Trying substitutions on a minibinder for a sigma-70 subunit

The target is RNA polymerase subunit sigma-70 from Planctomycetia; the chain shown may be one domain of it.
Target sequence: MDDETLIESALKGNSAAFGDLVRKYQDRLYNTMVHLTGSSEDARDVVQDTFVKAFVKLESFRRTCAFYTWLYRIAFNTAMSRQRRRRPTESIDAGQDCGHDPPDPGLAPGDRLEREELAEQVRAALETLSDEHRTALVLRDIDGCDYAAIAEILDLPLTTVRSRIHRARLQLRDQLKRVLQPGST
Starting binder, 68 residues: NEDDEAIIEALEEKLDELDRIAEIFFERILDGEGDDDDEELADAYIDYYSSGEDIYEEYEELLEKLNQ

This is the structural model for those sequences.
Amino acid sequence: MDDETLIESALKGNSAAFGDLVRKYQDRLYNTMVHLTGSSEDARDVVQDTFVKAFVKLESFRRTCAFYTWLYRIAFNTAMSRQRRRRPTESIDAGQDCGHDPPDPGLAPGDRLEREELAEQVRAALETLSDEHRTALVLRDIDGCDYAAIAEILDLPLTTVRSRIHRARLQLRDQLKRVLQPGST
Amino acid sequence: NEDDEAIIEALEEKLDELDRIAEIFFERILDGEGDDDDEELADAYIDYYSSGEDIYEEYEELLEKLNQ
């Protein structure tokens, strides 16, 4: 059943139709939010908050864009709002935490272990990007949104989206080069 | 103007190649199917984006020129 039909049914009071919209999009949205926030716990909370907000605001959805574009806009704003509330206190307390020591400075090299280590290094590199560069890159390269949808999600001109994605890819390249090719600085 | 459209098309082909490399890279590394030569894929990502820094600026300038 397409989104338009589900939305109309949900607006008429059929909560099961909104549940179908949740089931349709929740896994894709969760994956995007994991990479955007760097935390599966935060991503889960953002996804829950997003669908609650989408349910409350469904009457105001103008249908001038795809439903997922509107949903992702809510999710992005939710994620940014939550990060803002956490960031100032966490920055000061980092020294008191004494660093969560990585329990393993590096696992013994095995073929399987090296591939999982690569994925972890890529995820860590994503976390080093600025919020705006990481968001643009995640939406484009991990979620697969086209540039026009990203521009609408982020409320940016299309040319800004294109340049931000390009710069984010360059920044990721620099981080990957530092971590994966340490002898070729 | 006639050369500009040919140049834009060639630049779009290069940009599509860069997008494809990024998509393959993230699909293989992050979406769970890490395989034998993920290191080679990371090297390709690094090499392609080192060589592609100027392409986007040239494309953007030509698009603006052509649209106005």
Everything said here about structure and binding comes from computational prediction, and none of it has been measured.

1. We begin with the starting design as the parent, meaning the best design so far. Carrying p.Asp35Gln, the binder forms a predicted interaction with the target that matches the parent's. Residue 35 sits in the loop between the binder's two helices. The parent's Asp35 makes only a slight contact with the target's Arg115, and Gln35 makes no lasting one. Asp and Arg carry opposite charges, but this contact is probably too slight for its loss to matter. The parent stays as it is.

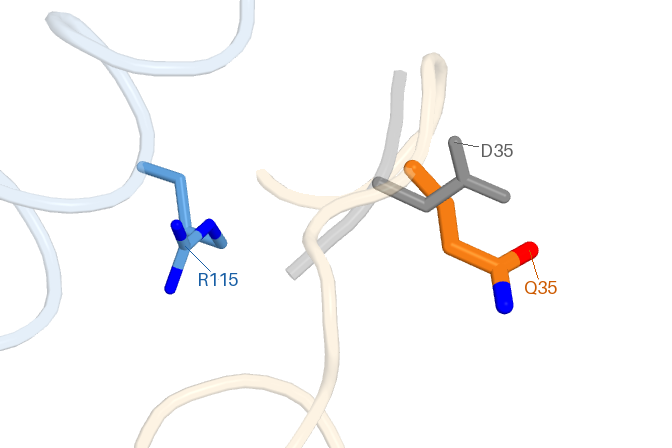
Close-up of p.Asp35Gln near the target's Arg115, with the old side chain gray, the new one orange and the target blue. In every panel, a dashed line is a polar contact in that particular model; only those that persist from model to model count as bonds in the text.

2. With p.Leu30Phe, this binder is predicted to grip the target better, by a plain margin. Residue 30 is on helix 1. Leu30 lies against the target's Val122, Arg123 and Ile142; Phe30 keeps all three and adds Ala119. Elsewhere, the binder's Tyr49 and Tyr56 each lose a hydrogen bond, to Arg169 and to the backbone of Ser163, while Tyr49 gains contact with Leu170. The likely reason for the gain is that a larger, aromatic side chain covers more of this mostly nonpolar patch. The substitution is carried forward, so the parent now has Phe30.

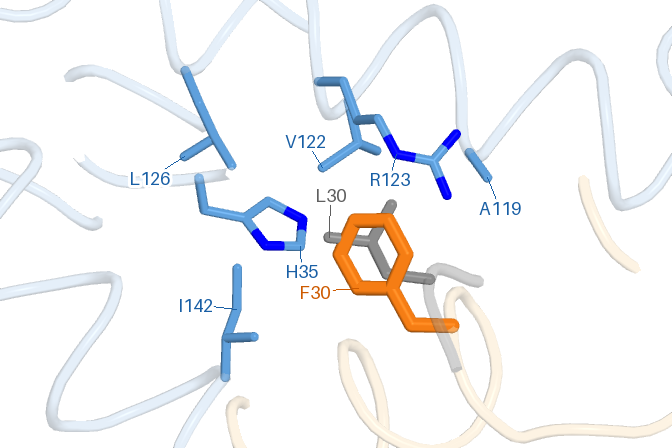
Close-up of p.Leu30Phe with the target's His35, Ala119, Val122, Arg123, Leu126 and Ile142.

3. The modeled complex suggests that p.Glu33Ser, versus the parent, does not change binding to the target. Residue 33 is back in the loop. In the parent, the backbone of Glu33 hydrogen-bonds to the target's Arg115; with Ser33, only a faint contact with that arginine remains. The acidic side chain goes and the backbone bond goes with it, yet the prediction holds level. We can infer that this contact contributes little. The parent is kept.

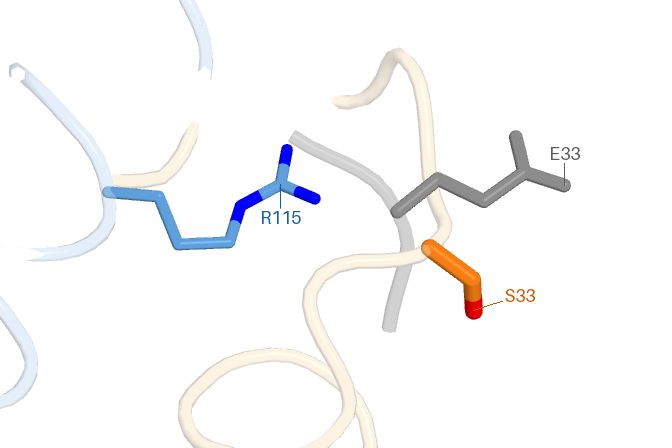
Close-up of p.Glu33Ser with the target's Arg115.

4. What p.Tyr49Glu does to binding, relative to the parent, is predicted to be essentially nothing. Residue 49 is on helix 2. Tyr49 touches the target's Arg169, Leu170 and Arg173, and its backbone hydrogen-bonds to Arg173. Glu49 still touches both arginines but loses Leu170 and the backbone bond. Around it, the binder's Ser50 gains a hydrogen bond to Arg173 and Phe26 gains Val122, while Asp19 loses its salt bridge with Arg140 and Tyr45 loses contacts with Arg169 and Leu172. An acid beside two arginines sounds promising, but no salt bridge appears, and the gains and losses may simply offset each other. The parent is unchanged.

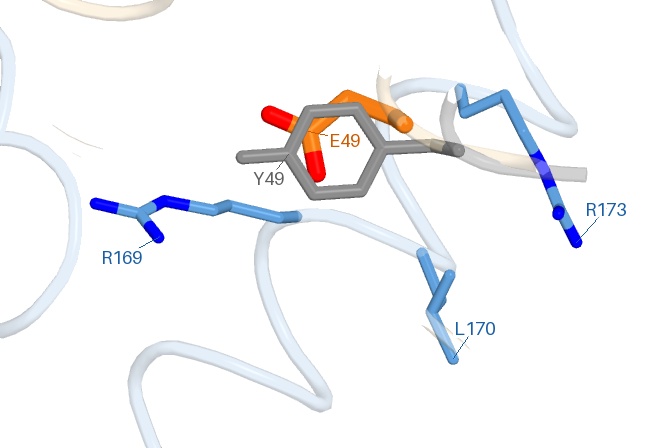
Close-up of p.Tyr49Glu with the target's Arg169, Leu170 and Arg173.

5. Carrying p.Glu39Asp, the binder forms a predicted interaction with the target that is on a par with the parent's. Residue 39 is on helix 2. Glu39 has no lasting contact with the target, whereas Asp39 comes near the target's Glu114, which carries the same negative charge. The binder's Phe26 also loses its contact with Ile142. Both side chains at position 39 are acidic, so the swap changes little in chemical terms, which fits the level result. The parent stays.

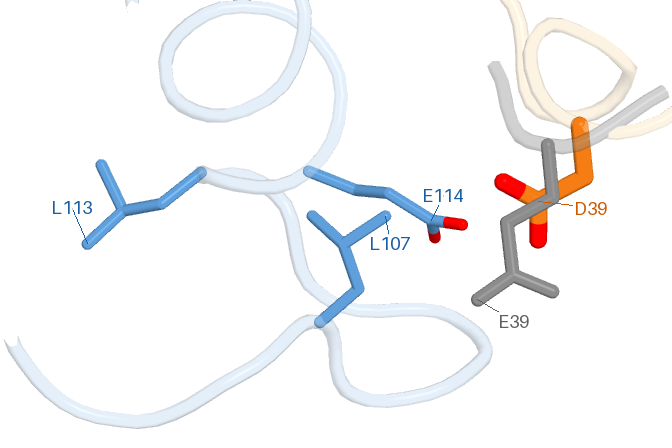
Close-up of p.Glu39Asp with the target's Leu107, Leu113 and Glu114.

6. With p.Asp19Ala, this binder is predicted to grip the target worse. Residue 19 is on helix 1. In the parent, Asp19 forms salt bridges with the target's Arg140 and Arg169 and a hydrogen bond to Tyr147. For the Ala19 variant the model does not settle on a placement it can trust, so there are no new contacts to read. The plain inference is that alanine has neither the charge nor the polar group to replace those bonds. Asp19 remains in the parent.

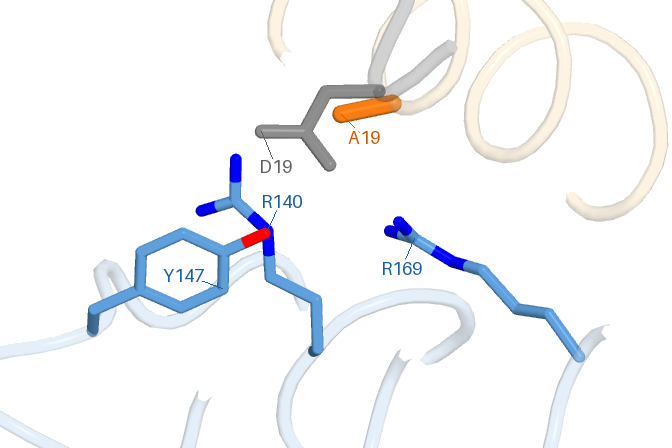
Close-up of p.Asp19Ala with the target's Arg140, Tyr147 and Arg169.

7. The modeled complex suggests that p.Phe26Tyr, versus the parent, loosens binding to the target, and by a large margin. Residue 26 is on helix 1, where Phe26 sits among the target's Leu137, Asp141, Ile142 and Leu172. With Tyr26, the model again gives no placement reliable enough to compare. The two side chains are both aromatic and differ by one hydroxyl group, so the likely trouble is a polar group brought into largely nonpolar surroundings. Phe26 stays.

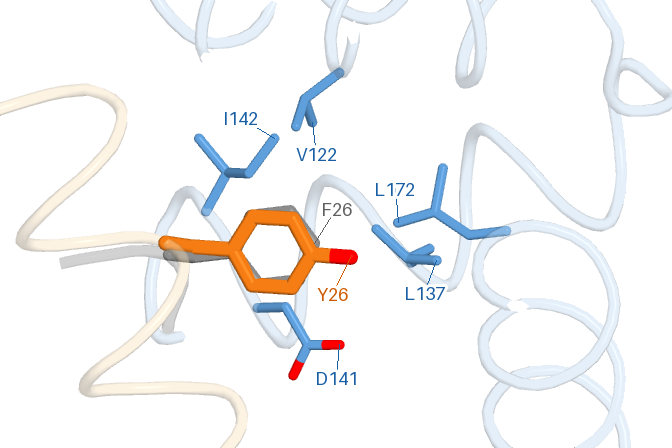
Close-up of p.Phe26Tyr with the target's Val122, Leu137, Asp141, Ile142 and Leu172.

8. We return to residue 49 on helix 2. What p.Tyr49Gln does to binding, relative to the parent, is improve it, according to the prediction, and plainly so. Tyr49 touches the target's Arg169, Leu170 and Arg173; Gln49 keeps the two arginines and gives up Leu170 and the backbone hydrogen bond to Arg173. The binder's Ala22 and Glu23 gain contact with Asp141, and Phe26 gains Val122. Against that, Asp19 loses its salt bridge with Arg140, Ala22 loses Arg169 and Phe25 loses Leu176. A polar, uncharged side chain seems to suit this spot, but Glu49 touched the same two arginines without a gain, so the contacts at position 49 do not explain the difference. The substitution is carried forward: the parent now has Phe30 and Gln49.

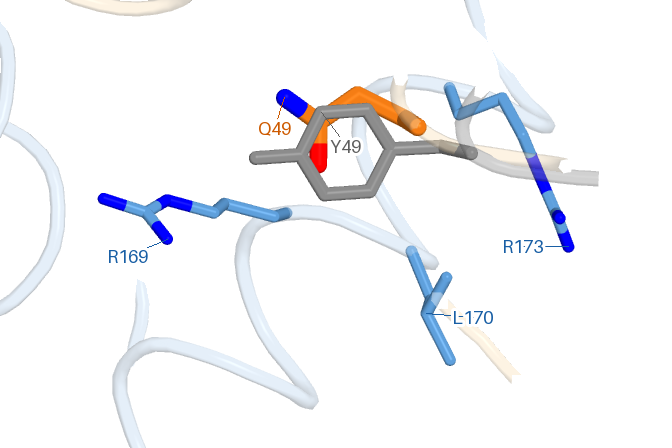
Close-up of p.Tyr49Gln with the target's Arg169, Leu170 and Arg173.

9. Carrying p.Ala22Tyr, the binder forms an interaction with the target that is predicted to be far weaker than the parent's. Residue 22 is on helix 1, and the parent's Ala22 rests against the target's Asp141. With Tyr22 the model finds no dependable placement, so its contacts cannot be read. Size is the likely reason: tyrosine is much bulkier than alanine, and a small side chain already touches the target here. Ala22 is kept.

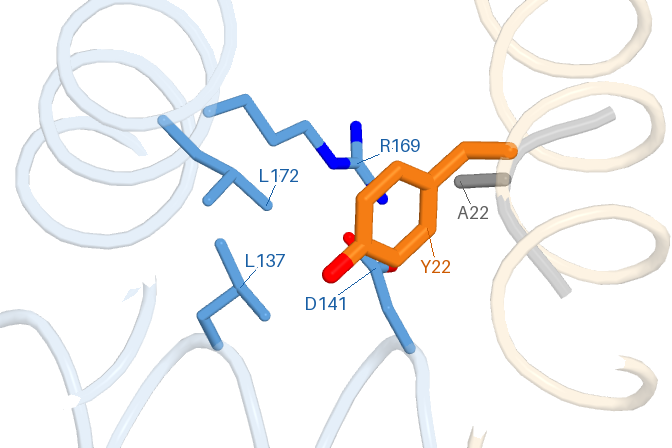
Close-up of p.Ala22Tyr, laid onto the earlier design's pose, with the target's Leu137, Asp141, Arg169 and Leu172.

10. With p.Ile29Asp, this binder is predicted to grip the target much worse. Residue 29 is on helix 1. Ile29 lies against the target's Leu118 and Ala119, and Asp29 holds no lasting contact with the target at all. Some contacts do appear elsewhere: Asp19 regains its salt bridge with Arg140, Phe25 reaches Leu176 and Phe30 reaches Leu118. Others go: Ala22 and Glu23 leave Asp141, and Phe26 leaves Val122. The likely cause is a charged side chain placed where the target offers nonpolar ones. Ile29 stays in the parent.

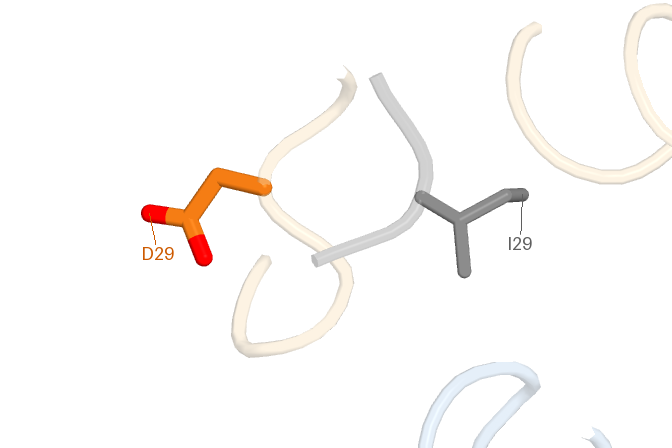
Close-up of p.Ile29Asp, with the old binder laid onto the new pose; no target residue is close enough to be drawn.

11. The modeled complex suggests that p.Tyr56Leu, versus the parent, tightens binding to the target, by a plain margin. Residue 56 is on helix 2. Tyr56 touches the target's Arg162, Ser163 and His166, and its side chain hydrogen-bonds to the backbone of Ser163. Leu56 keeps His166 and adds Arg167, but loses the rest. Meanwhile the binder's Glu12 forms a salt bridge with Arg162, and the backbone of Leu15 hydrogen-bonds to His166; Glu23 loses Asp141. Perhaps the smaller leucine leaves Arg162 free to pair with the acidic Glu12. The substitution is carried forward, and the parent now has Phe30, Gln49 and Leu56.

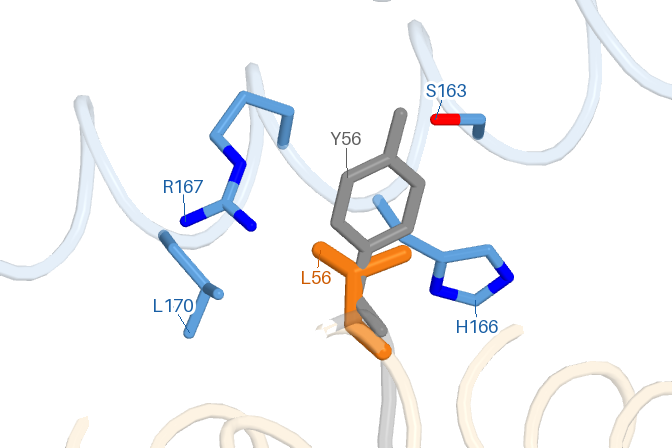
Close-up of p.Tyr56Leu, with the old binder laid onto the new pose, and the target's Ser163, His166, Arg167 and Leu170.

12. What p.Ile8Gln does to binding, relative to the parent, is reduce it, and the predicted drop is large. Residue 8 is near the start of helix 1, and neither Ile8 nor Gln8 has a lasting contact with the target. Yet the whole binder shifts in the model. Phe25 trades Val122 for Leu118, Leu41 picks up Leu113 and Arg115, Glu12 no longer lies against Arg162, and Leu15 loses its backbone bond to His166. Direct contacts at position 8 cannot explain this. One possibility is that nonpolar Ile8 helps hold the binder's own fold together, and polar glutamine does that less well. Ile8 is kept.

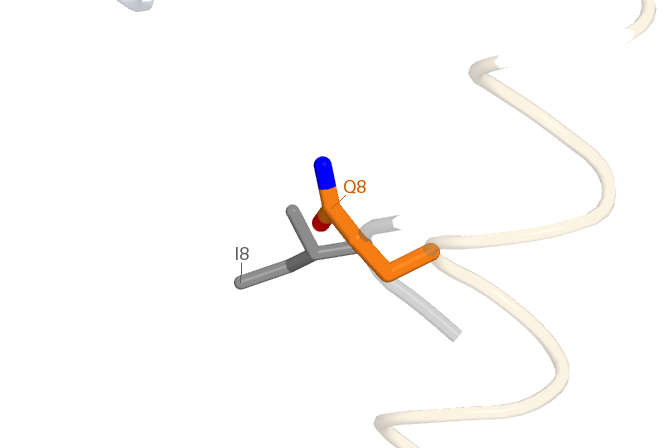
Close-up of p.Ile8Gln; no target residue is close enough to be drawn.

13. Carrying p.Ala42Leu, the binder forms a predicted interaction with the target that equals the parent's. Residue 42 is on helix 2. Ala42 only grazes the target's Leu118 and Leu180, while Leu42 lies firmly against Leu176 and Leu180. A larger nonpolar side chain among leucines is a sensible match, but the added contact brings no predicted gain, and the contacts do not say why. The parent stays.

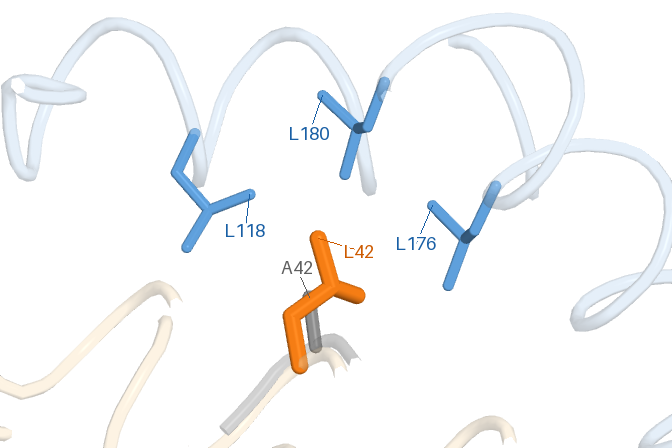
Close-up of p.Ala42Leu with the target's Leu118, Leu176 and Leu180.

14. We come back to residue 29 on helix 1. With p.Ile29Met, this binder is predicted to grip the target about the same. Ile29 touches the target's Leu118 and Ala119; Met29 keeps both and adds Val122. Both side chains are nonpolar and of similar size, which probably explains the level result, and contrasts with the charged Asp29. The parent keeps Ile29.

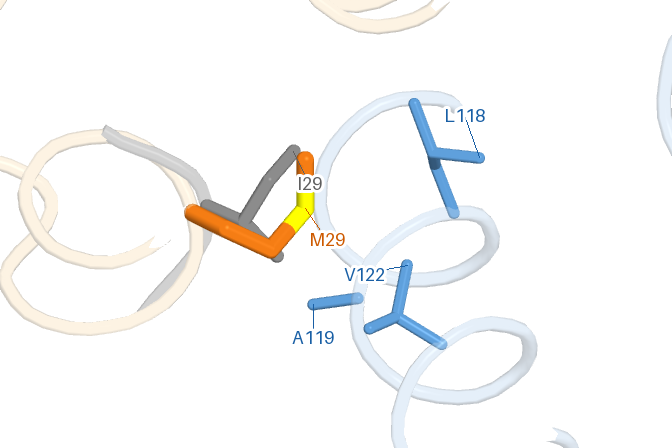
Close-up of p.Ile29Met with the target's Leu118, Ala119 and Val122.

15. The modeled complex suggests that p.Leu18Phe, versus the parent, leaves binding to the target unchanged. Residue 18 is on helix 1, and both Leu18 and Phe18 rest against the target's His166. Nearby, the binder's Asp16 gains a hydrogen bond to Tyr147. Either nonpolar side chain seems to serve next to this histidine. Leu18 remains.

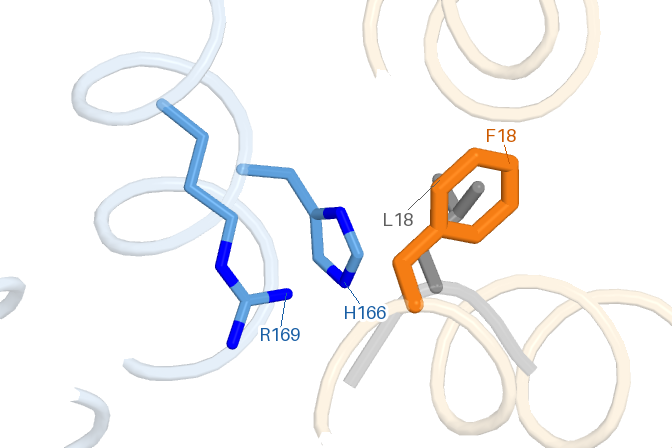
Close-up of p.Leu18Phe with the target's His166 and Arg169.

16. What p.Asp43Met does to binding, relative to the parent, is, by prediction, essentially nothing. Residue 43 is on helix 2. Asp43 hydrogen-bonds to the target's Gln181, and Met43, which has no charge to offer, makes no lasting contact. That single bond therefore seems to count for little. The parent keeps Asp43.

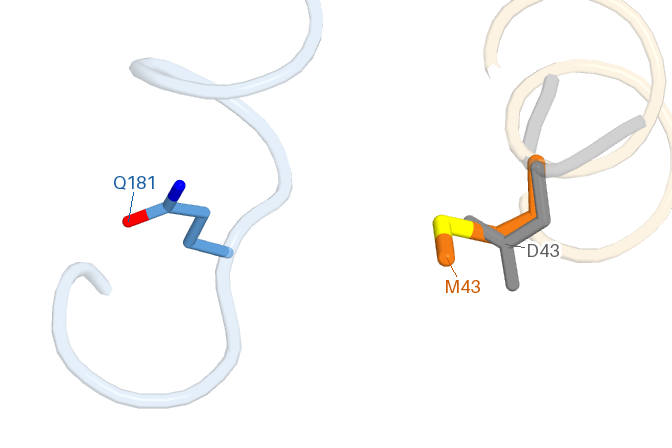
Close-up of p.Asp43Met with the target's Gln181.

That leaves the last parent as the best design overall. It carries p.Leu30Phe/p.Tyr49Gln/p.Tyr56Leu, and it is predicted to bind far better than the starting design.
Final binder sequence: NEDDEAIIEALEEKLDELDRIAEIFFERIFDGEGDDDDEELADAYIDYQSSGEDILEEYEELLEKLNQ

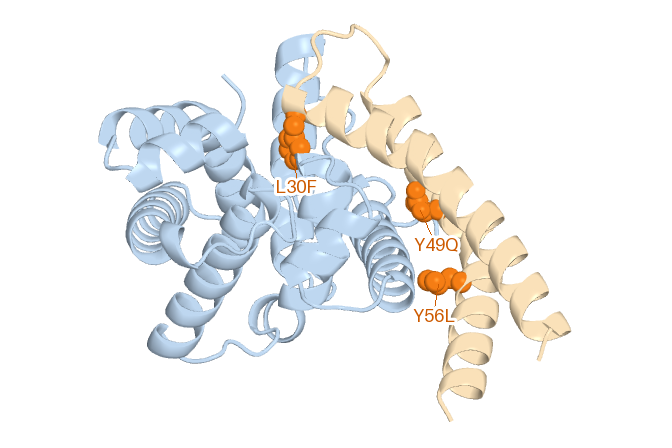
The whole final complex, target pale blue and binder pale orange, with the side chains that differ from the start as orange spheres.

So what does this target want from a binder? The predictions favor a nonpolar center on helix 1. Position 30 does better with phenylalanine than with leucine, against Ala119, Val122, Arg123 and Ile142 of the target. Position 26 wants phenylalanine, and even tyrosine's hydroxyl is costly. Position 29 accepts isoleucine or methionine but not aspartate. Position 22 is best kept small, since tyrosine fares badly there.

Around that center, the target is rich in arginine. Position 19 favors an acid, which can pair with Arg140 and Arg169. In the final model, Glu12, Asp16, Glu23, Glu53 and Glu60 also form salt bridges with target arginines, though none of these was tested by substitution. Charge is not a cure-all: at position 49, glutamine is predicted to beat both tyrosine and glutamate. At position 56, leucine is favored over tyrosine.

Some positions look forgiving, at least for the changes tried: 33 and 35 in the loop, 18 on helix 1, and 39, 42 and 43 on helix 2. What the predictions warn against is putting polar or charged groups into the nonpolar center, crowding position 22, removing the acid at 19, and replacing Ile8 with a polar residue, even though it never touches the target.